# Side-chain replacements in a minibinder against a Knr4/Smi1-like protein

A binder at this site has to cover exposed hydrophobic side chains while also accommodating the acidic, amide and backbone groups beside them, which are costly to take out of water without a partner. The site belongs to a Knr4/Smi1-like domain-containing protein from Bacillales and spans mainly helices and loops.

Target sequence: MYKAKCTFNPPASEEEIHDFEKQTGFLIPPDYKAFLKITNGCRLFDDITFGGEIELYSLKQIIELNEHYERYEGCYNIAYISQDNIVINSEYYSQNKRNYLFWKSCIESFEEAEPLESNFELWLDRFVVSQGAKFWWWSIYTAENYYRLS

The binder has 69 residues and three helices.

Starting design: MTEEELKAMARAGEAEETAISLLFLIYLMKELPQPDLSDPDMTDEERREVLERYLEARDRYAEEEVFNG

Predicted complex (target, then binder):
Amino acid sequence: MYKAKCTFNPPASEEEIHDFEKQTGFLIPPDYKAFLKITNGCRLFDDITFGGEIELYSLKQIIELNEHYERYEGCYNIAYISQDNIVINSEYYSQNKRNYLFWKSCIESFEEAEPLESNFELWLDRFVVSQGAKFWWWSIYTAENYYRLS
Amino acid sequence: MTEEELKAMARAGEAEETAISLLFLIYLMKELPQPDLSDPDMTDEERREVLERYLEARDRYAEEEVFNG
Repeated sequence: MYKAKCTFNPPASEEEIHDFEKQTGFLIPPDYKAFLKITNGCRLFDDITFGGEIELYSLKQIIELNEHYERYEGCYNIAYISQDNIVINSEYYSQNKRNYLFWKSCIESFEEAEPLESNFELWLDRFVVSQGAKFWWWSIYTAENYYRLS
Repeated sequence: MTEEELKAMARAGEAEETAISLLFLIYLMKELPQPDLSDPDMTDEERREVLERYLEARDRYAEEEVFNG
């Protein structure tokens, strides 16, 4: 029987959130902000013996990691999941496009990222229900199926 | 943040869906063996069936443990 572990950081403060937006110029969507106010990054489904391949980054980590990417549409990398990244496209959000999440391999640029057709809140629910699977790779993943699988 | 604090958030409608998702994650880590949905031998239909069971379990958890418990 496999037993995974989750580790949650303390909540992001209002000051940390404002500093991120001020320093980067990136908008934080309200549903993702609500998550950050619960935990400023976490490790999910972590194997205690070998460490985890699943991390939702803290705001400080996002800033540091984003320095390695060419700027594109206010995108920022919020997670590492077994060689994939989850990306917020903040320009999409600012244009009132509610499905602002994208995904990419960790070696791809932001411009190469593909749409998830999801906001953060829905993505997190699907990720928990699928127990850390990369469901965005599956052929059954469609916008129509998103809550039941859609 | 504690489980009880997350339940209070959900009951108050404060980040309700995110709070429920995290509570269900904590519940799964305590209560059930984890199916390996990344298994390359699992068909897409088998994955769909497992996910439907877990979505129903999530909804039941929310009803019984968060809103009615």

All structures and outcomes here are computed predictions of the interface, and none has been tested by experiment. Each mutant is made from the running best and compared with it, and a replacement is carried forward only where stated. Target residues are always identified as such, and all others belong to the binder.

## 1. A15I

Replacing the loop residue A15 with isoleucine puts the mutant far behind the starting design in the prediction. Alanine only grazes target A34, and with isoleucine the binder cannot be placed reliably on the target. A bulky, branched side chain may fit poorly in this loop.

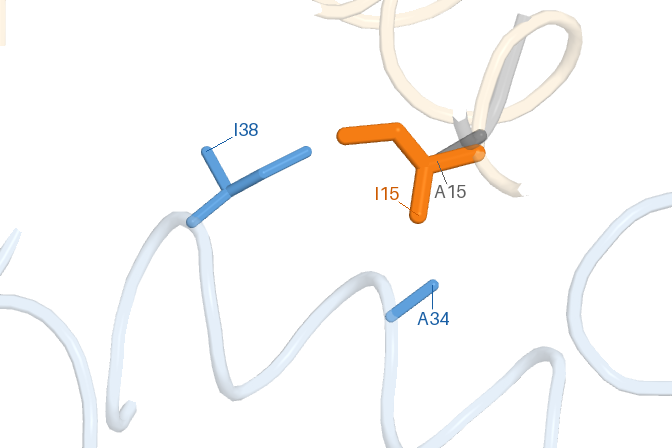
A15I beside target A34 and I38, with the old side chain gray, the new one orange and target residues blue. These views use one predicted model apiece and draw its polar contacts as dashes; the discussion ignores those that don't recur across predictions.

## 2. R58V

R58V, in helix 3, comes out behind in the prediction. Arginine lies against target D125 and forms a salt bridge with it, whereas valine only brushes target V129. The hydrogen bond from S21 to target D125 also disappears, so the likely cost is an acidic group deprived of its partners.

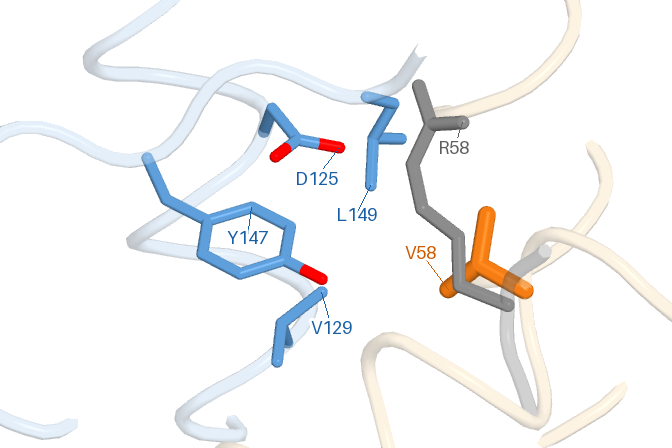
R58V with target D125, V129, Y147 and L149.

## 3. M9V

With M9V in helix 1, the prediction falls far behind the running best. Methionine rests on target I38, while the valine mutant has no dependable modelled arrangement. Valine is shorter and less suited to a helix, so it may both fail to reach this hydrophobic partner and unsettle helix 1.

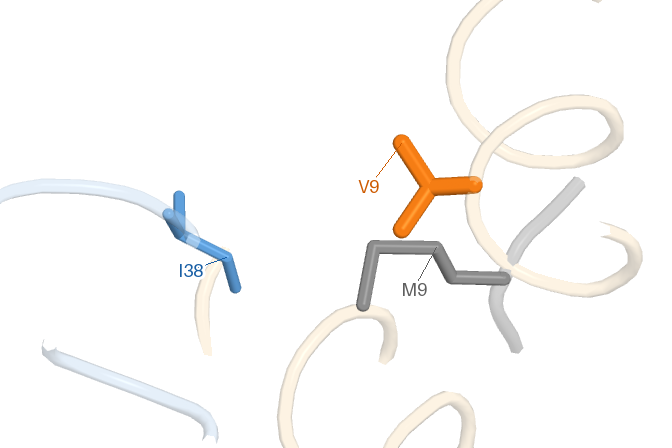
M9V beside target I38.

## 4. L22F

The helix 2 replacement L22F comes out far behind in the prediction. Leucine nestles among target F35, I38 and L124, and no reliable complex emerges with phenylalanine. Both side chains are hydrophobic, which suggests a problem of shape, with the rigid ring too large for the space.

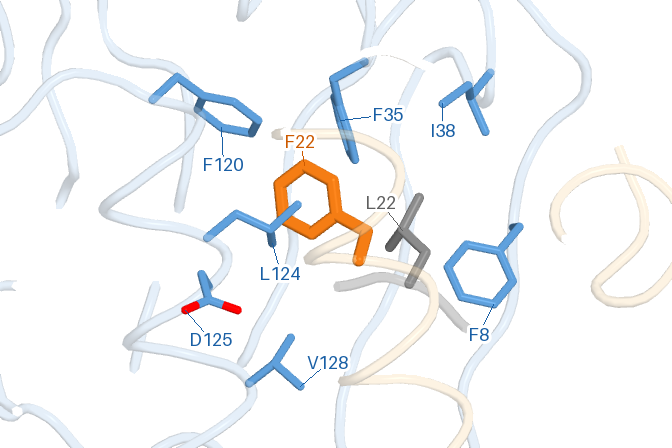
L22F laid onto the earlier design's pose, among target residues including F35, I38 and L124.

## 5. S38D

S38D, in the loop between helices 2 and 3, comes out ahead in the prediction and is carried forward. Serine has no consistent contact with the target. Aspartate sits against target A133 and hydrogen-bonds to target W138 and the backbone of target K134. Its carboxylate is a good acceptor and probably helps tether the binder's loop to the target's.

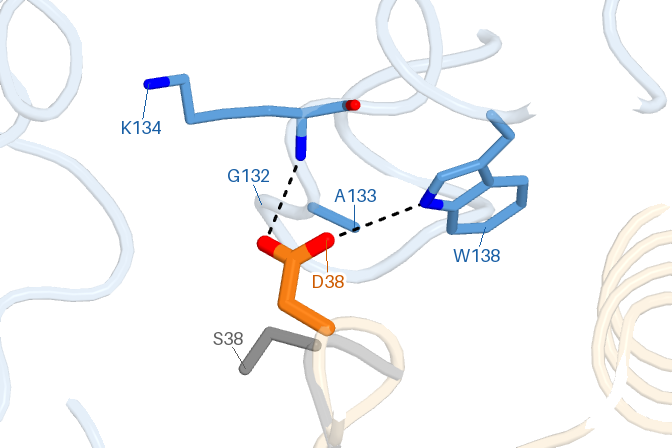
S38D with target G132, A133, K134 and W138.

## 6. D44T

The prediction places D44T, in helix 3, behind the running best. Both side chains touch target I140, but only aspartate hydrogen-bonds to target S139. Losing that bond is a plausible cause, although contacts also shift around target Q131, and R48 draws back from target I140.

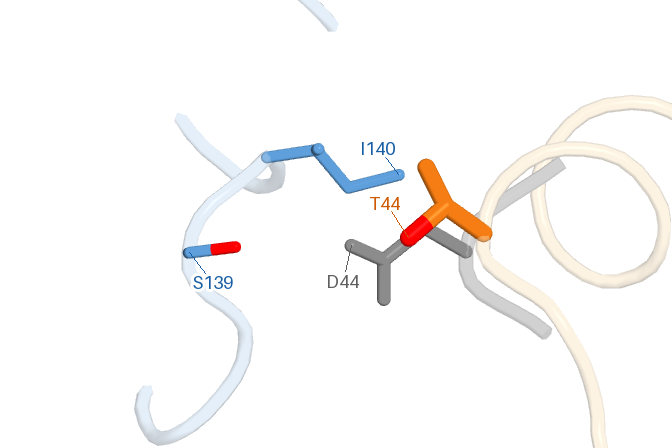
D44T beside target S139 and I140.

## 7. R58A

R58A leaves the mutant far behind in the prediction. Alanine loses the salt bridge to target D125 and makes no lasting contact in its place, and S21 again loses its hydrogen bond to that aspartate. Arginine sits near the like charge of target R148, but any relief from removing it is apparently outweighed by these losses.

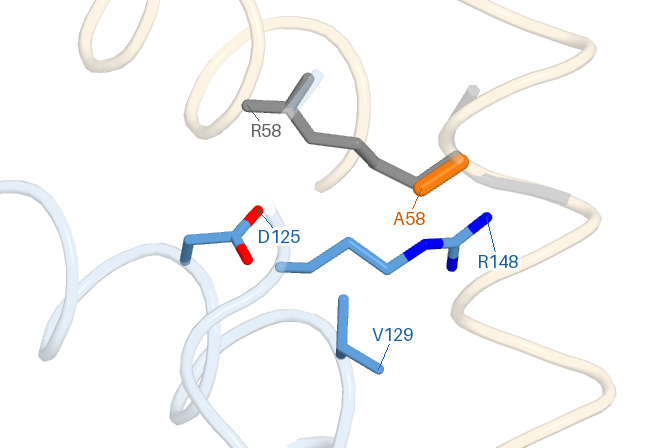
R58A with target D125, V129 and R148.

## 8. L55R

In helix 3, L55R moves the design ahead in the prediction and joins S38D in the running best. Leucine contacts target V129, and arginine keeps that contact while adding a salt bridge to target D125. Its long aliphatic stem can stand in for leucine, and its charged tip seems to more than offset the lost links from S21 to target D125 and from L28 to target Q131.

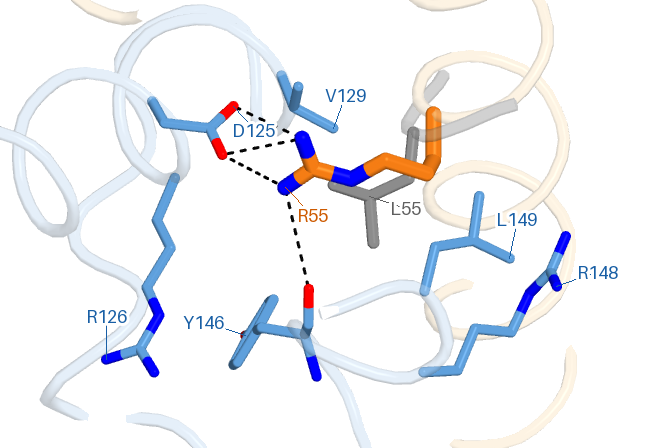
L55R among target residues including D125, R126, V129 and R148.

## 9. L28Y

The L28Y mutant, altered in helix 2, comes out behind in the prediction. Leucine lightly touches target V128 and Q131, whereas tyrosine finds no regular partner. Some contacts form elsewhere, but L22 leaves target L124 and M29 leaves target A4 and C6, suggesting that the larger ring disturbs how the helix is seated.

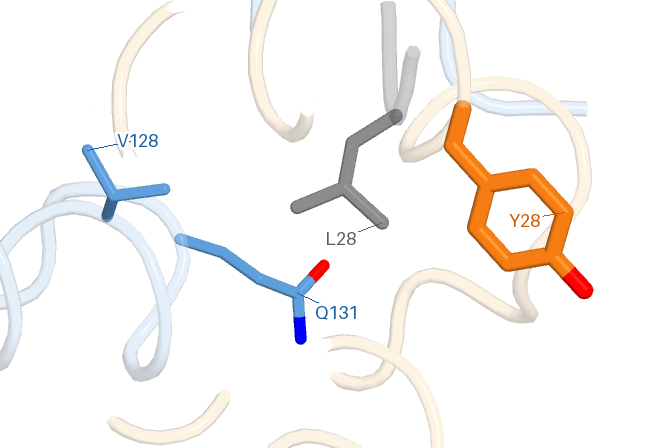
L28Y beside target V128 and Q131.

## 10. R48P

R48P, within helix 3, falls behind the running best in the prediction. Arginine skims target I140 and N145, and proline makes fuller contact with that isoleucine, so the contacts do not explain the result. Proline lacks the backbone NH used in helical hydrogen bonding and may distort the helix.

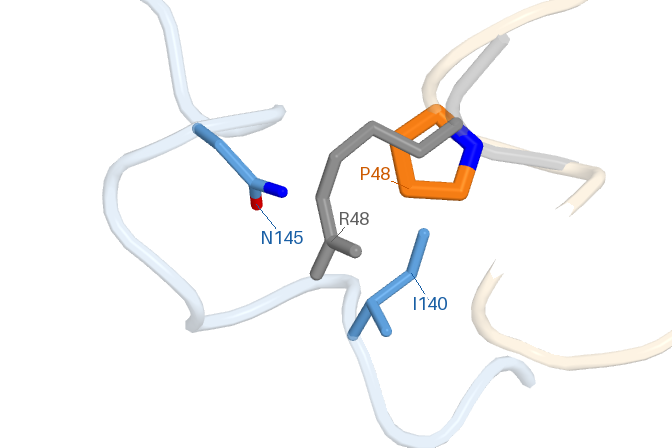
R48P beside target I140 and N145.

## 11. A15I

A15I, now on the design carrying S38D and L55R, again comes out far behind in the prediction. This time isoleucine is modelled against target A34 and I38, where alanine only grazes the former. Added contact does not itself account for the outcome, though crowding or strain in the loop would fit both mutants.

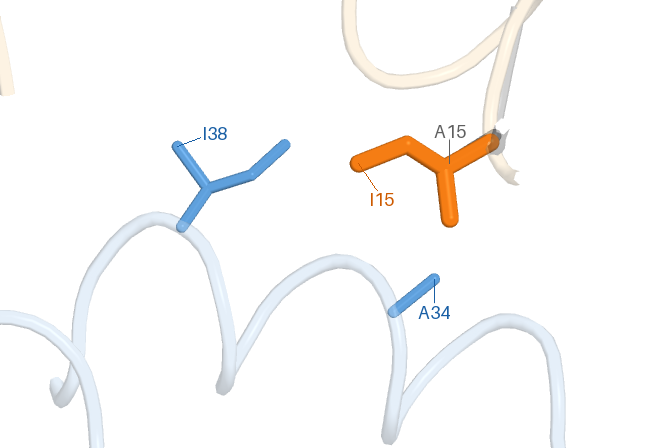
A15I with target A34 and I38.

## 12. L6N

Introducing L6N into helix 1 sends the design far behind in the prediction. Leucine covers part of target I38, and with asparagine the binder's position becomes uncertain. A polar amide is presumably a poor partner for this hydrocarbon surface, and asparagine also tends to destabilize helices.

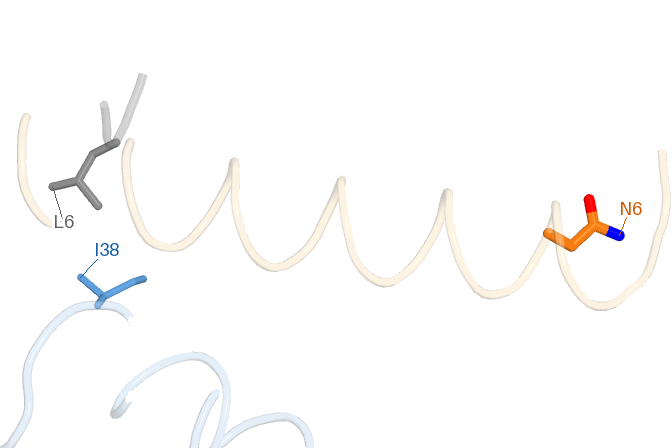
L6N laid onto the earlier design's pose, beside target I38.

## 13. Y54G

Y54G, in helix 3, comes out about level in the prediction, and the running best keeps Y54. Tyrosine lies against target V129 and Q131 and hydrogen-bonds to the latter, while glycine scarcely reaches the valine. L37 and D38 also lose contacts with target W138. New contacts from F24 to target V128 and from R58 to target V129 may compensate, or the ring may simply contribute little.

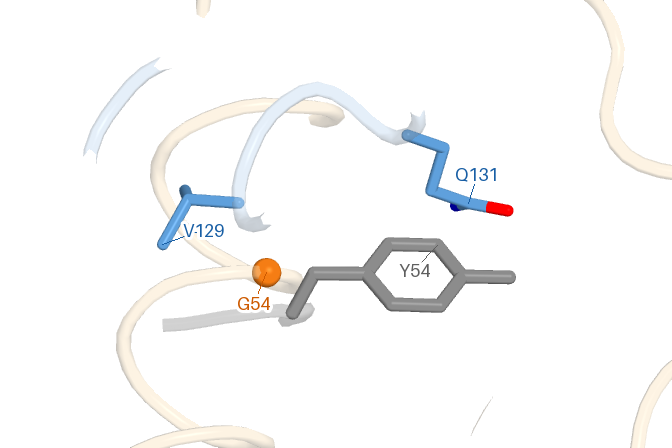
Y54G beside target V129 and Q131.

## 14. P35Y

The loop replacement P35Y comes out ahead in the prediction and becomes part of the running best. Proline merely rests against target Q131, whereas Y35 hydrogen-bonds to it through the binder's backbone, and Y54 gives up its own bond to that glutamine. The benefit may owe less to the ring than to removing proline, which frees a backbone NH and relaxes the loop's geometry.

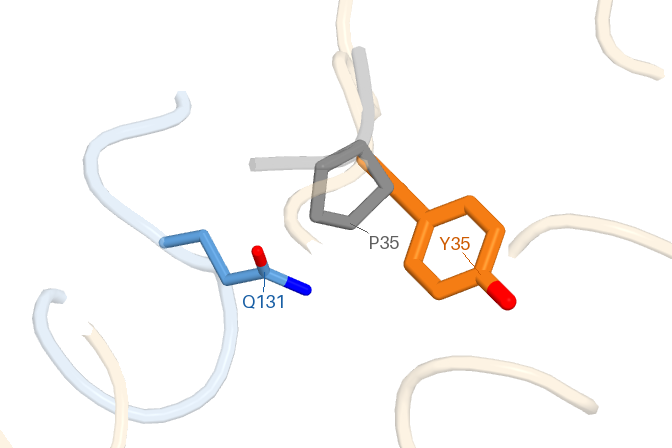
P35Y beside target Q131.

## 15. Y35H

At the same position, Y35H is roughly even with the running best in the prediction, so tyrosine stays. Histidine preserves the backbone hydrogen bond to target Q131 and also leans against that residue. The similar outcomes support the inference that the backbone interaction matters more here than the identity of the ring.

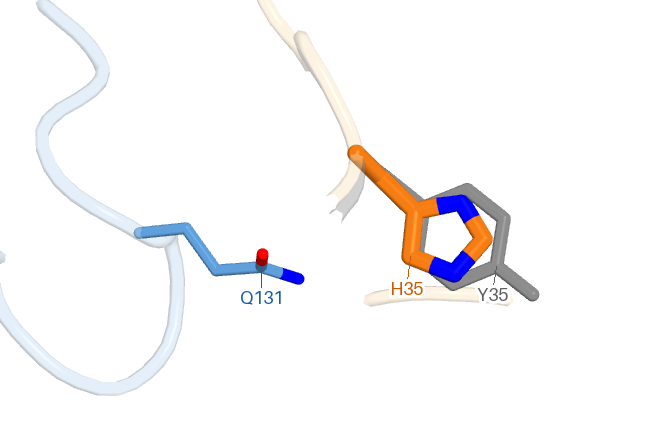
Y35H beside target Q131.

## 16. L6A

L6A comes out behind in the prediction. Alanine loses leucine's contact with target I38, and new contacts elsewhere, including one from T18 to the same isoleucine, apparently do not make up for it. The setback is smaller than that of L6N on an earlier running best, perhaps because alanine is at least nonpolar and favorable in a helix.

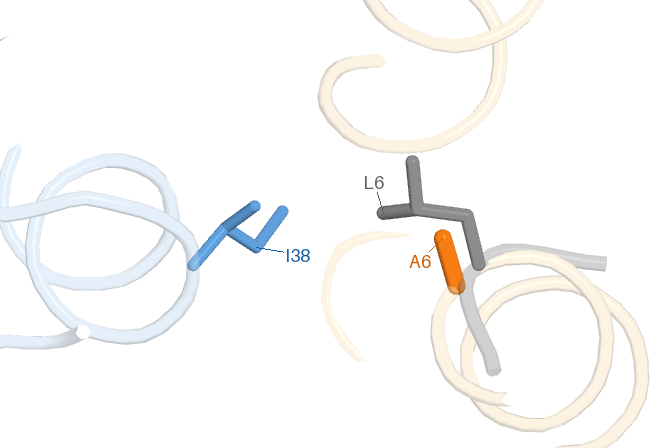
L6A beside target I38.

## 17. S21T

The prediction is essentially unchanged by S21T in helix 2, and serine is retained. Serine touches target L124, and threonine, with its extra methyl group, reaches target V128 as well. Neighboring L22 loses its contact with target L124, so gain and loss may cancel.

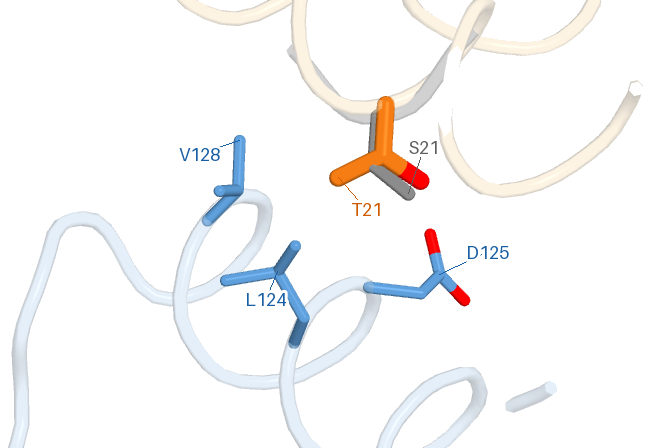
S21T with target L124, D125 and V128.

## 18. L37W

With L37W, in the loop after helix 2, the mutant comes out behind in the prediction. Leucine contacts target S130 and W138. Tryptophan keeps both, reaches target A133, and hydrogen-bonds to target Q131 and the backbone of target S130. However, D38 loses its interactions with target A133, K134 and W138, suggesting that the indole gains its contacts by displacing a more useful neighbor.

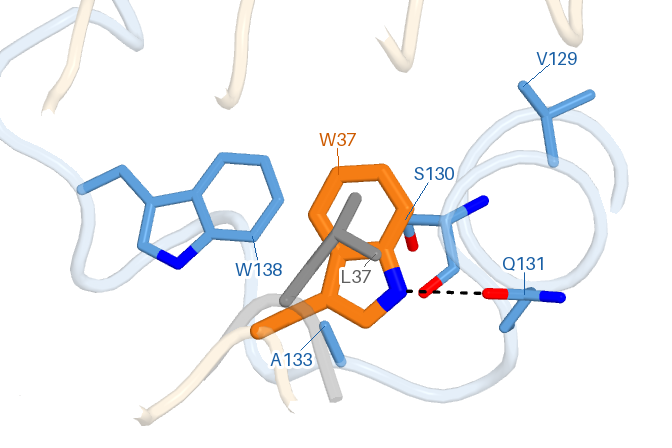
L37W with target V129, S130, Q131, A133 and W138.

## The final design and what the target favors

The overall best design carries P35Y, S38D and L55R. It comes out far ahead of the start in the prediction, and its interface is modelled with confidence.

Final design: MTEEELKAMARAGEAEETAISLLFLIYLMKELPQYDLDDPDMTDEERREVLERYREARDRYAEEEVFNG

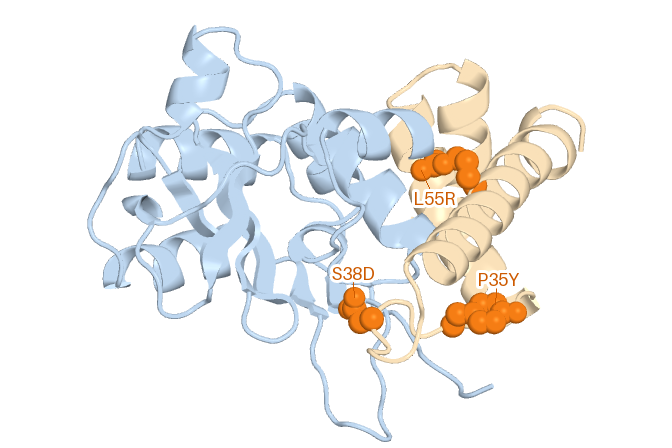
The whole final complex, with the target pale blue, the binder pale orange and the side chains that differ from the start as orange spheres.

The predictions favor hydrophobic side chains of well-matched size on the target's nonpolar face. L6 and M9 reach target I38, and L22 fits among target F35, I38 and L124. L25 and M29 extend this cover toward target C6, although no mutant tests them.

Around that face, the predictions favor specific polar partners. Arginines at 55 and 58 pair with target D125 while lying against target V129. Aspartate at 38 hydrogen-bonds to target W138 and the backbone of target K134, and aspartate at 44 bonds to target S139. Position 35 does best with a backbone able to bond to target Q131, which tyrosine and histidine both provide. Threonine at 21 and glycine at 54 are tolerated.

The predictions disfavor shorter or polar residues facing target I38 from helix 1, removal of the charged side chain at 44 or 58, and proline at 48 in helix 3. They also disfavor the bulkier replacements at 15, 22, 28 and 37, even where the larger side chain gains contacts of its own.